Target, an extradiol dioxygenase from Bacillaceae: MAFTSKNIFINLPVVDLEKSTNFFKELGFEINPQFSDETTSCMIISDHIYAMIMIEESFKGFSKKEIVNTTTSAEAIFCLSAESRDQVDKLVKKALTNGGKPYNDPLDHGFMYIWGFQDVDGHLWEVVYMYEDDEMNQQ

Starting nanobody: EVQLVESGGGLVQPGGSLRLSCVGSGRTFSILKMGWYRQAPGQEPEFLARITRRGTTEYADSVKGRFTISRDLAKSTVYLQMDYLKPEDTAVYYCNAILSLIPYEAWGQGTQVTVSS

Backbone model:
Amino acid sequence: MAFTSKNIFINLPVVDLEKSTNFFKELGFEINPQFSDETTSCMIISDHIYAMIMIEESFKGFSKKEIVNTTTSAEAIFCLSAESRDQVDKLVKKALTNGGKPYNDPLDHGFMYIWGFQDVDGHLWEVVYMYEDDEMNQQ
Amino acid sequence: EVQLVESGGGLVQPGGSLRLSCVGSGRTFSILKMGWYRQAPGQEPEFLARITRRGTTEYADSVKGRFTISRDLAKSTVYLQMDYLKPEDTAVYYCNAILSLIPYEAWGQGTQVTVSS
Repeated sequence: MAFTSKNIFINLPVVDLEKSTNFFKELGFEINPQFSDETTSCMIISDHIYAMIMIEESFKGFSKKEIVNTTTSAEAIFCLSAESRDQVDKLVKKALTNGGKPYNDPLDHGFMYIWGFQDVDGHLWEVVYMYEDDEMNQQ
Repeated sequence: EVQLVESGGGLVQPGGSLRLSCVGSGRTFSILKMGWYRQAPGQEPEFLARITRRGTTEYADSVKGRFTISRDLAKSTVYLQMDYLKPEDTAVYYCNAILSLIPYEAWGQGTQVTVSS
């Protein structure tokens, strides 16, 4: 039997919690204040997907590891699905105008449209729209 | 992975004082906040007080000025000082912890506080 899991809780280090929290709120993500404090913000991505963004001291305490230097190295790429090509563009453009940095150019692979950004801490995000079957036939 | 054990409950006369303690054990580094709730029979749980790792406090209006939350970080312990107790304060008092790695609450087993003559 294959293992399955209902939820994922992604834990990410940030340098300035208030700045990072505001960045994601500007993108339209909600914060659950019950599970947030001065050191951690509980960011809701969807019903079963959360990002717990936290100050670096806390993250190092849990992981017992050094934090990746995002100016020279990558930790991971977080790819989020979108409901339309327009939603991809809106989210990424909002990130780039609210303190995020460019990461790549928008790319149309024929079966999907994808674009990415770096958040204010240099974490890598991509947003993807998977075309419907009839849309794929027009490419 | 976090266990909470309350103590200090008991019988006290109206106008009296009582101090509750809650000791956390296990992965206490993961605790963001600790707090106190109470529940009388047939009632919904009532929030009383909460304190963060950095010492920021919050109180329910019903107990503000009578109850004081404090903590000892080194011992992973939170306290509730209850003054000017009234019969209406009779309830089971629960310690609660909010964790940082997941949006989860850990609860103690509760301690009975009874205020009567």

The site combined a strand surface (F9, N11, C42, Y50), a loop from P33 to T39 carrying F35 and the acidic D37 and E38, and helical residues E57, G61 and F62. Numbering is sequential along each chain, without an antibody scheme. All structures and binding effects here, however believable, were computed rather than measured.

## Candidate 1

K33H+T52K+S100Y changed all three CDRs of the starting design, the first reference. K33 had hydrogen-bonded to the backbone of target P33, Q34 and S36, T52 had bonded to target E38, and S100 had rested on target F62. Computed binding went down sharply. No reliable pose emerged, so the cause could not be located.

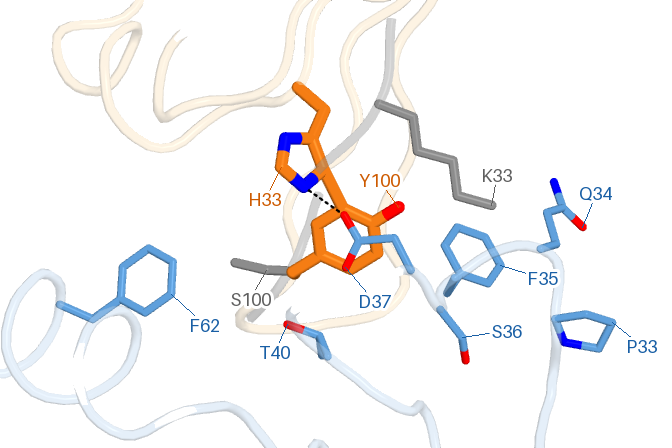
S100Y and K33H near target P33, Q34, S36 and F62, with old side chains gray, new ones orange and target residues blue. Each close-up shows one of several predicted models, with close polar atoms joined by dashes; only those that persist from model to model count as bonds in the text.

## Candidate 2

In F29A+L32Y+E105N, the original F29 lay against target G61 and F62, L32 against target D37 and T40, and E105 against target F35 while bonding to Q34. Predicted affinity fell steeply. The complex could not be modelled with confidence, leaving the individual effects unknown.

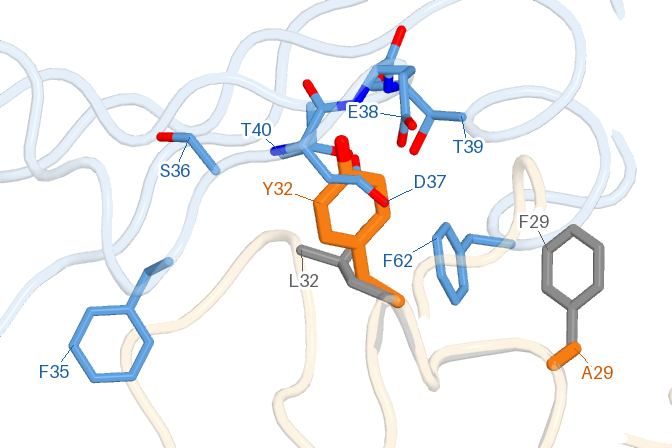
L32Y and F29A, overlaid on the reference pose, near target D37, T40 and F62.

## Candidate 3

L101R replaced a CDR3 leucine that touched target F62 and bonded through its backbone to target N11. Predicted binding was improved, and this became the reference. Arginine kept both interactions and added a hydrogen bond to N11, probably because its long stem could pack like leucine while offering a polar tip. Elsewhere, binder R54 gained a salt bridge to target E57, and binder P103 reached target Y50.

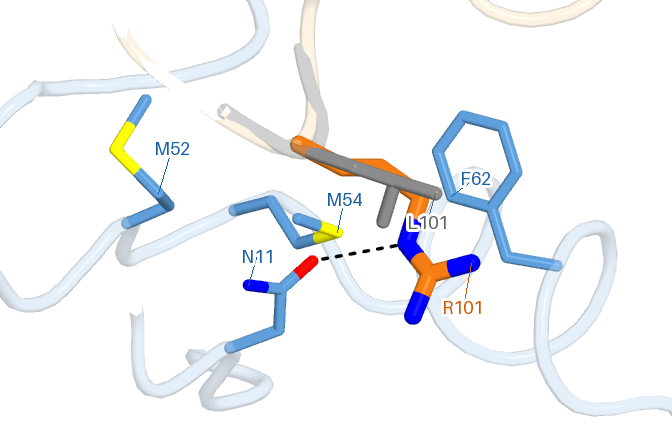
L101R beside target N11, M52, M54 and F62.

## Candidate 4

T52N+I102R altered the threonine bonded to target E38 and an isoleucine lying on target F9. Predicted affinity rose, and both mutations entered the reference. N52 now bonded to target D37 as well as E38, while R102 stayed on F9 and binder Y104 joined it. An amide donating to neighbouring acids was a plausible source of the gain, though neither mutation was tested alone.

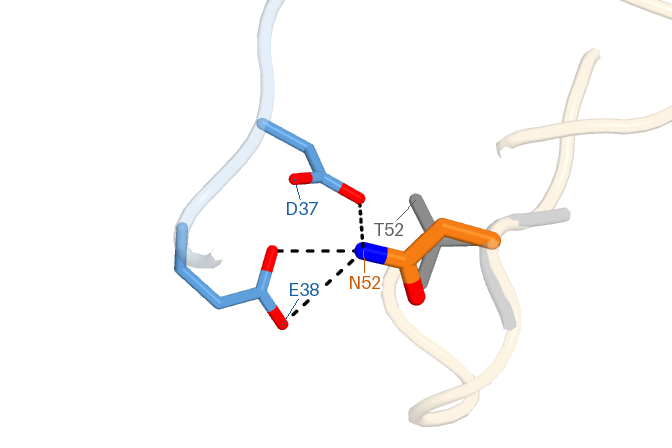
T52N beside target D37 and E38.

## Candidate 5

S100A removed the hydroxyl from the serine against target F62. Predicted binding was essentially unchanged, and serine was retained. Alanine made the same contact, suggesting that the hydroxyl contributed little.

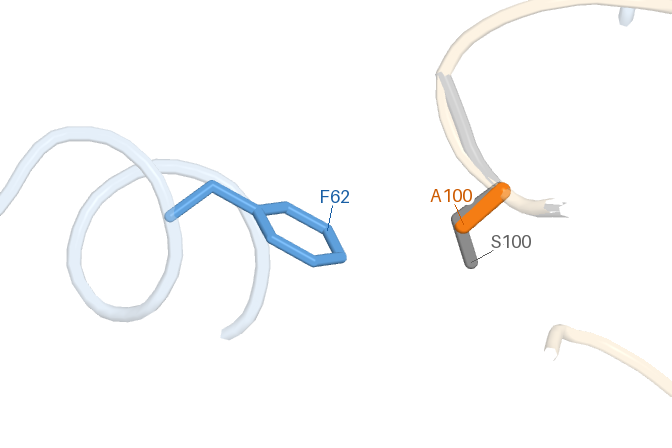
S100A against target F62.

## Candidate 6

R101E reversed the charge of the residue engaging target N11 and F62. This was predicted to destabilize the complex severely. The backbone bond and F62 contact survived, but the additional bond and packing with N11 disappeared. Since even leucine had been workable here, a carboxylate was probably also costly to bury beside the aromatic ring.

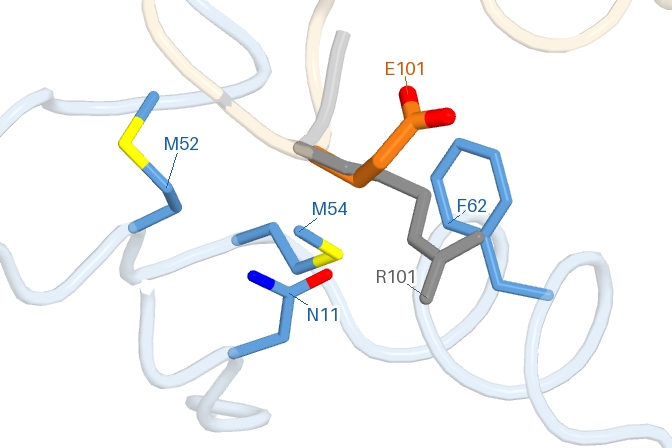
R101E among target N11, M52, M54 and F62.

## Candidate 7

T56R+R101G+P103L changed T56, which bonded to target E38; R101, on target N11 and F62; and P103, seated among target F9, F35 and Y50. Computed binding went far down. R56 only grazed E38 despite its complementary charge, and G101 lost the N11 bonds and F62 contact. L103 still packed, adding target C42, so the other two mutations were the likelier causes.

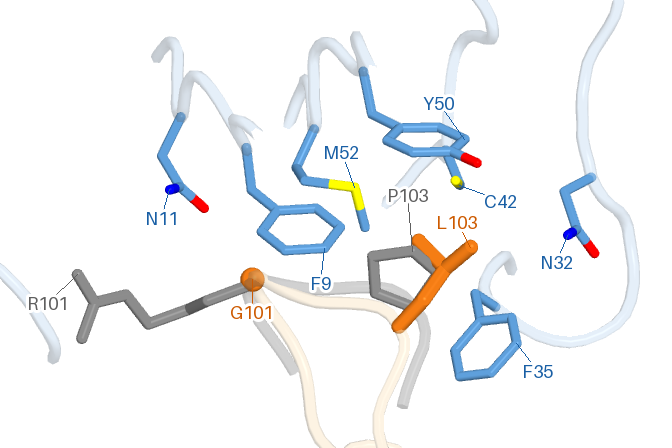
P103L and R101G near target F9, N11, F35, C42 and Y50.

## Candidate 8

R54D+E105P replaced the arginine that lay along target E38 and T39 and paired with E57, plus the glutamate contacting target Q34 and F35. The pair was predicted to be very harmful. The salt bridge and Q34 bond vanished, as did the bonds from binder N52 and T56 to the acidic loop. Repulsion of D54 by the target's acids may have dislodged CDR2, although the proline could have contributed.

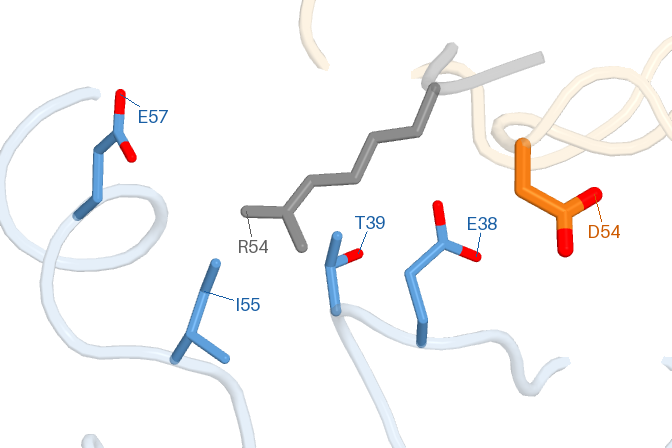
R54D near target E38, T39 and E57.

## Candidate 9

L32A+S100V shortened the leucine on target D37 and put a branched residue against target F62. Predicted binding was greatly reduced. V100 still touched F62, but A32 had no stable contact, and binder K33 lost its bonds to target P33 and Q34. The leucine may have helped seat its neighbour, though crowding by valine remained possible.

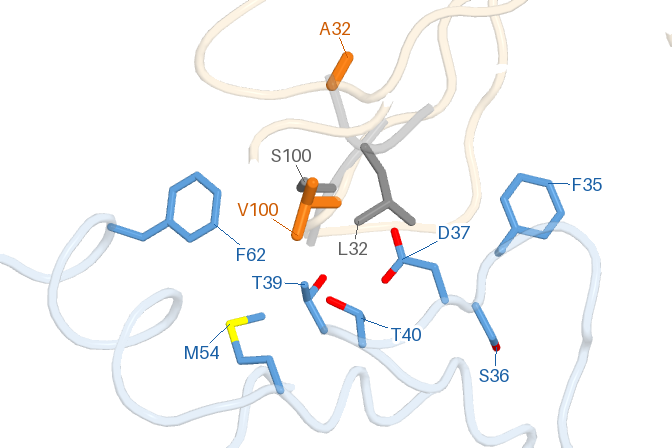
S100V and L32A near target D37, T40 and F62.

## Candidate 10

L32V+R54L again changed the leucine on target D37, together with the arginine spanning target E38, T39 and E57. Predicted affinity fell a long way. V32 scarcely reached the loop, while L54 kept the packing but could not form the salt bridge. Lost reach, lost charge or both could account for this.

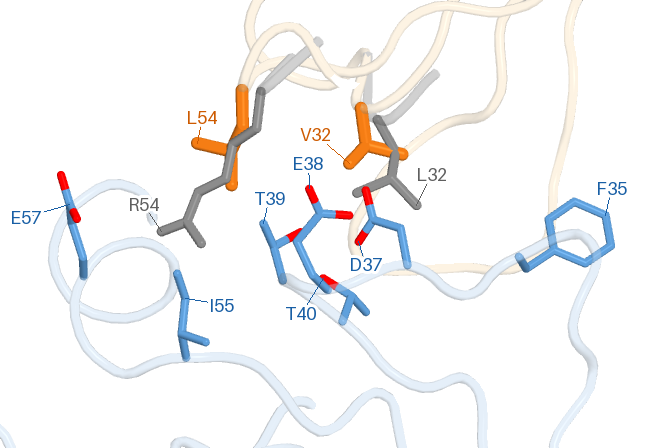
R54L and L32V near target D37, E38, T39 and E57.

## Candidate 11

N52G+P103I+Y104F altered the asparagine bonded to target D37 and E38, the proline among target F9, F35 and Y50, and the tyrosine on F9. The combination was predicted to destabilize the complex strongly. There was no dependable pose to interpret, though glycine necessarily lacked the bonding amide.

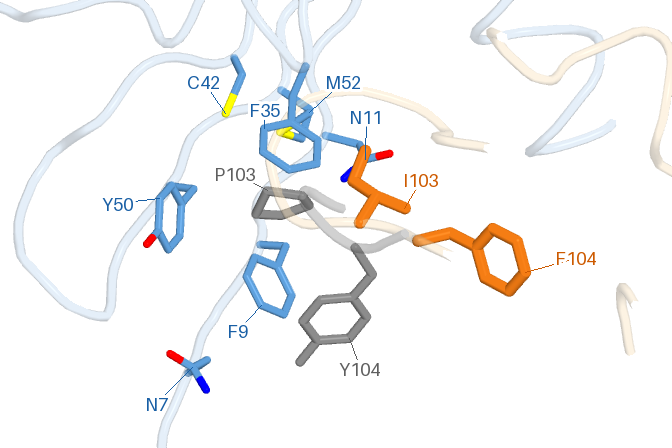
P103I and Y104F, overlaid on the reference pose, near target F9, F35 and Y50.

## Candidate 12

F29L+K33R made conservative exchanges at the ring touching target F62 and the lysine holding the backbone of target P33, Q34 and S36. Computed binding went down. L29 made only marginal contact with F62, and R33 lost the P33 bond. Lysine's compact ammonium group may have fitted those carbonyls better, but the loss of the ring could also have mattered.

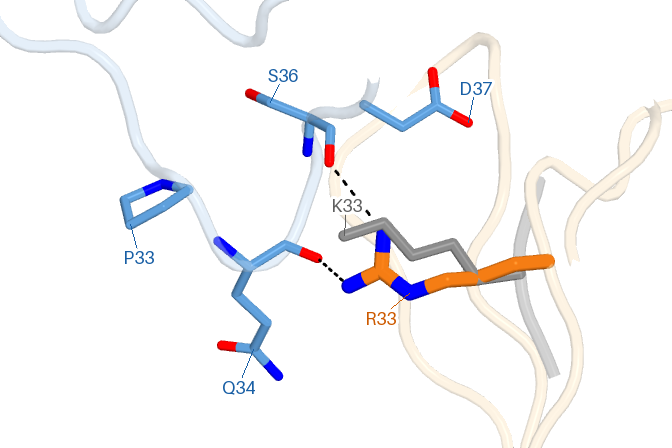
K33R beside target P33, Q34 and S36.

## Candidate 13

S30D+R50E+L99M involved peripheral residues: R50 brushed target Q34, while S30 and L99 had no persistent target contact. The set was predicted to be helpful and became the reference. D30 merely skimmed target F62, and neither E50 nor M99 engaged the target. Binder L32 gained target S36 and T40, and binder P103 gained target C42, while some packing on target Q34 and F35 was lost. These shifts did not clearly explain the improvement.

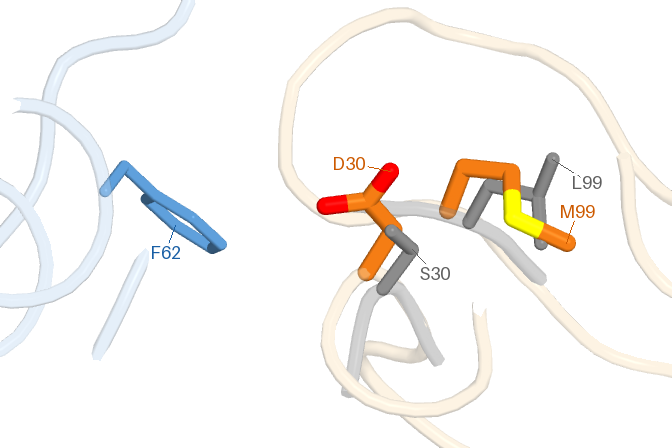
S30D and L99M near target F62.

## Candidate 14

D30F+N52D+P103W changed the aspartate at the edge of target F62, the asparagine on target D37 and E38, and the proline enclosed by target F9, F35, C42 and Y50. Predicted affinity fell drastically. Without a trustworthy pose, charge repulsion at D52 and overcrowding by W103 remained conjectures.

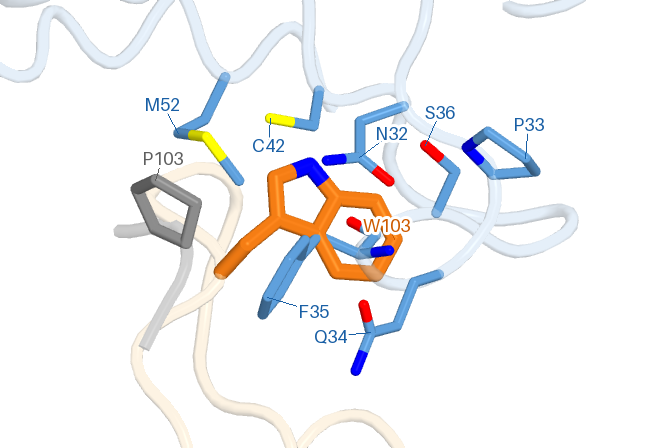
P103W, overlaid on the reference pose, near target F35, C42 and M52.

## Candidate 15

S100A+Y104F removed hydroxyls from the residues on target F62 and F9, respectively. This was predicted to be harmless but brought no gain, so the reference stood. Both contacts persisted, implying that neither hydroxyl was needed and that Y104F was an unlikely culprit in candidate 11.

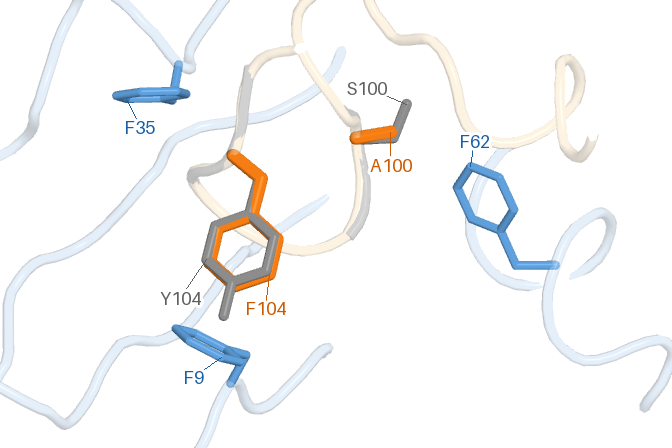
S100A and Y104F near target F9, F35 and F62.

## Candidate 16

I98L moved the branch point of a side chain on target F35. Computed binding stayed about level, and isoleucine was kept. Leucine held F35 and added target Q34, but binder L32 lost target T40 and binder R101 lost its packing on target N11. Either aliphatic shape apparently served.

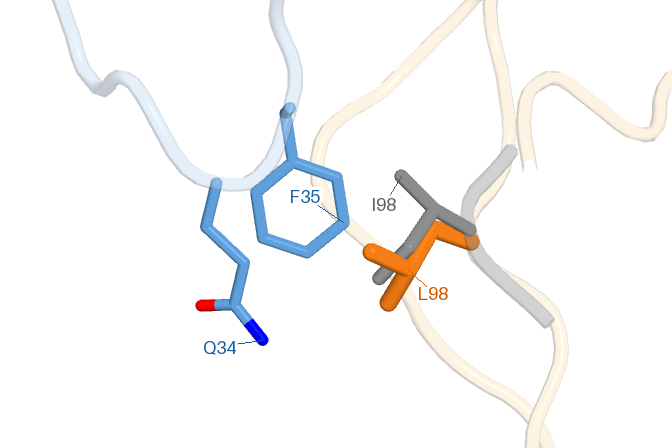
I98L beside target Q34 and F35.

## What the predictions favored

The best design was candidate 13, carrying S30D+R50E+T52N+L99M+L101R+I102R, with a confidently modelled interface and predicted binding far above the start.

Final nanobody: EVQLVESGGGLVQPGGSLRLSCVGSGRTFDILKMGWYRQAPGQEPEFLAEINRRGTTEYADSVKGRFTISRDLAKSTVYLQMDYLKPEDTAVYYCNAIMSRRPYEAWGQGTQVTVSS

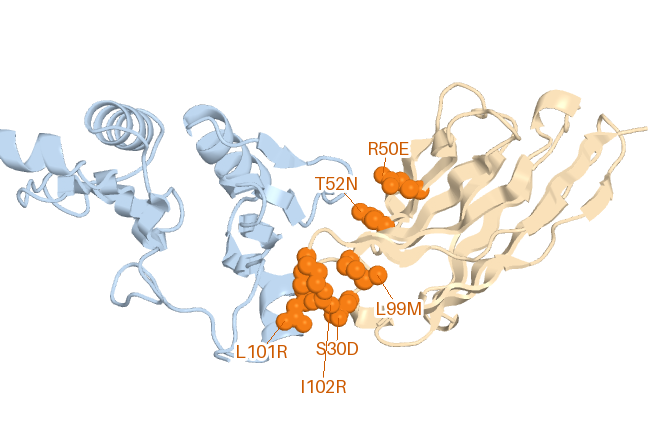
The final complex, with the target pale blue, the binder pale orange and the mutated side chains as orange spheres.

The clearest preference was at binder position 101, where the predictions favored a long side chain that packed on target F62 and bonded to target N11. Arginine surpassed leucine, and glutamate was strongly disfavored.

Evidence along the target's acidic loop came from combined mutations. It favored hydrogen-bond donors at binder 52 and 56, arginine at 54 to reach target E57, lysine at 33 for the loop backbone, and a full-length leucine at 32. The target's aromatic residues were covered by binder F29 and a small residue at 100 on F62, isoleucine or leucine at 98 on F35, and R102, P103 and an aromatic 104 on F9. Binder E105 kept its bond to target Q34.

The predictions argued against acids at binder 101 and, less directly, at 52 and 54, as well as against shortening L32 or replacing K33 or P103. Charge preferences appeared local, since the best design gained acids at the peripheral positions 30 and 50.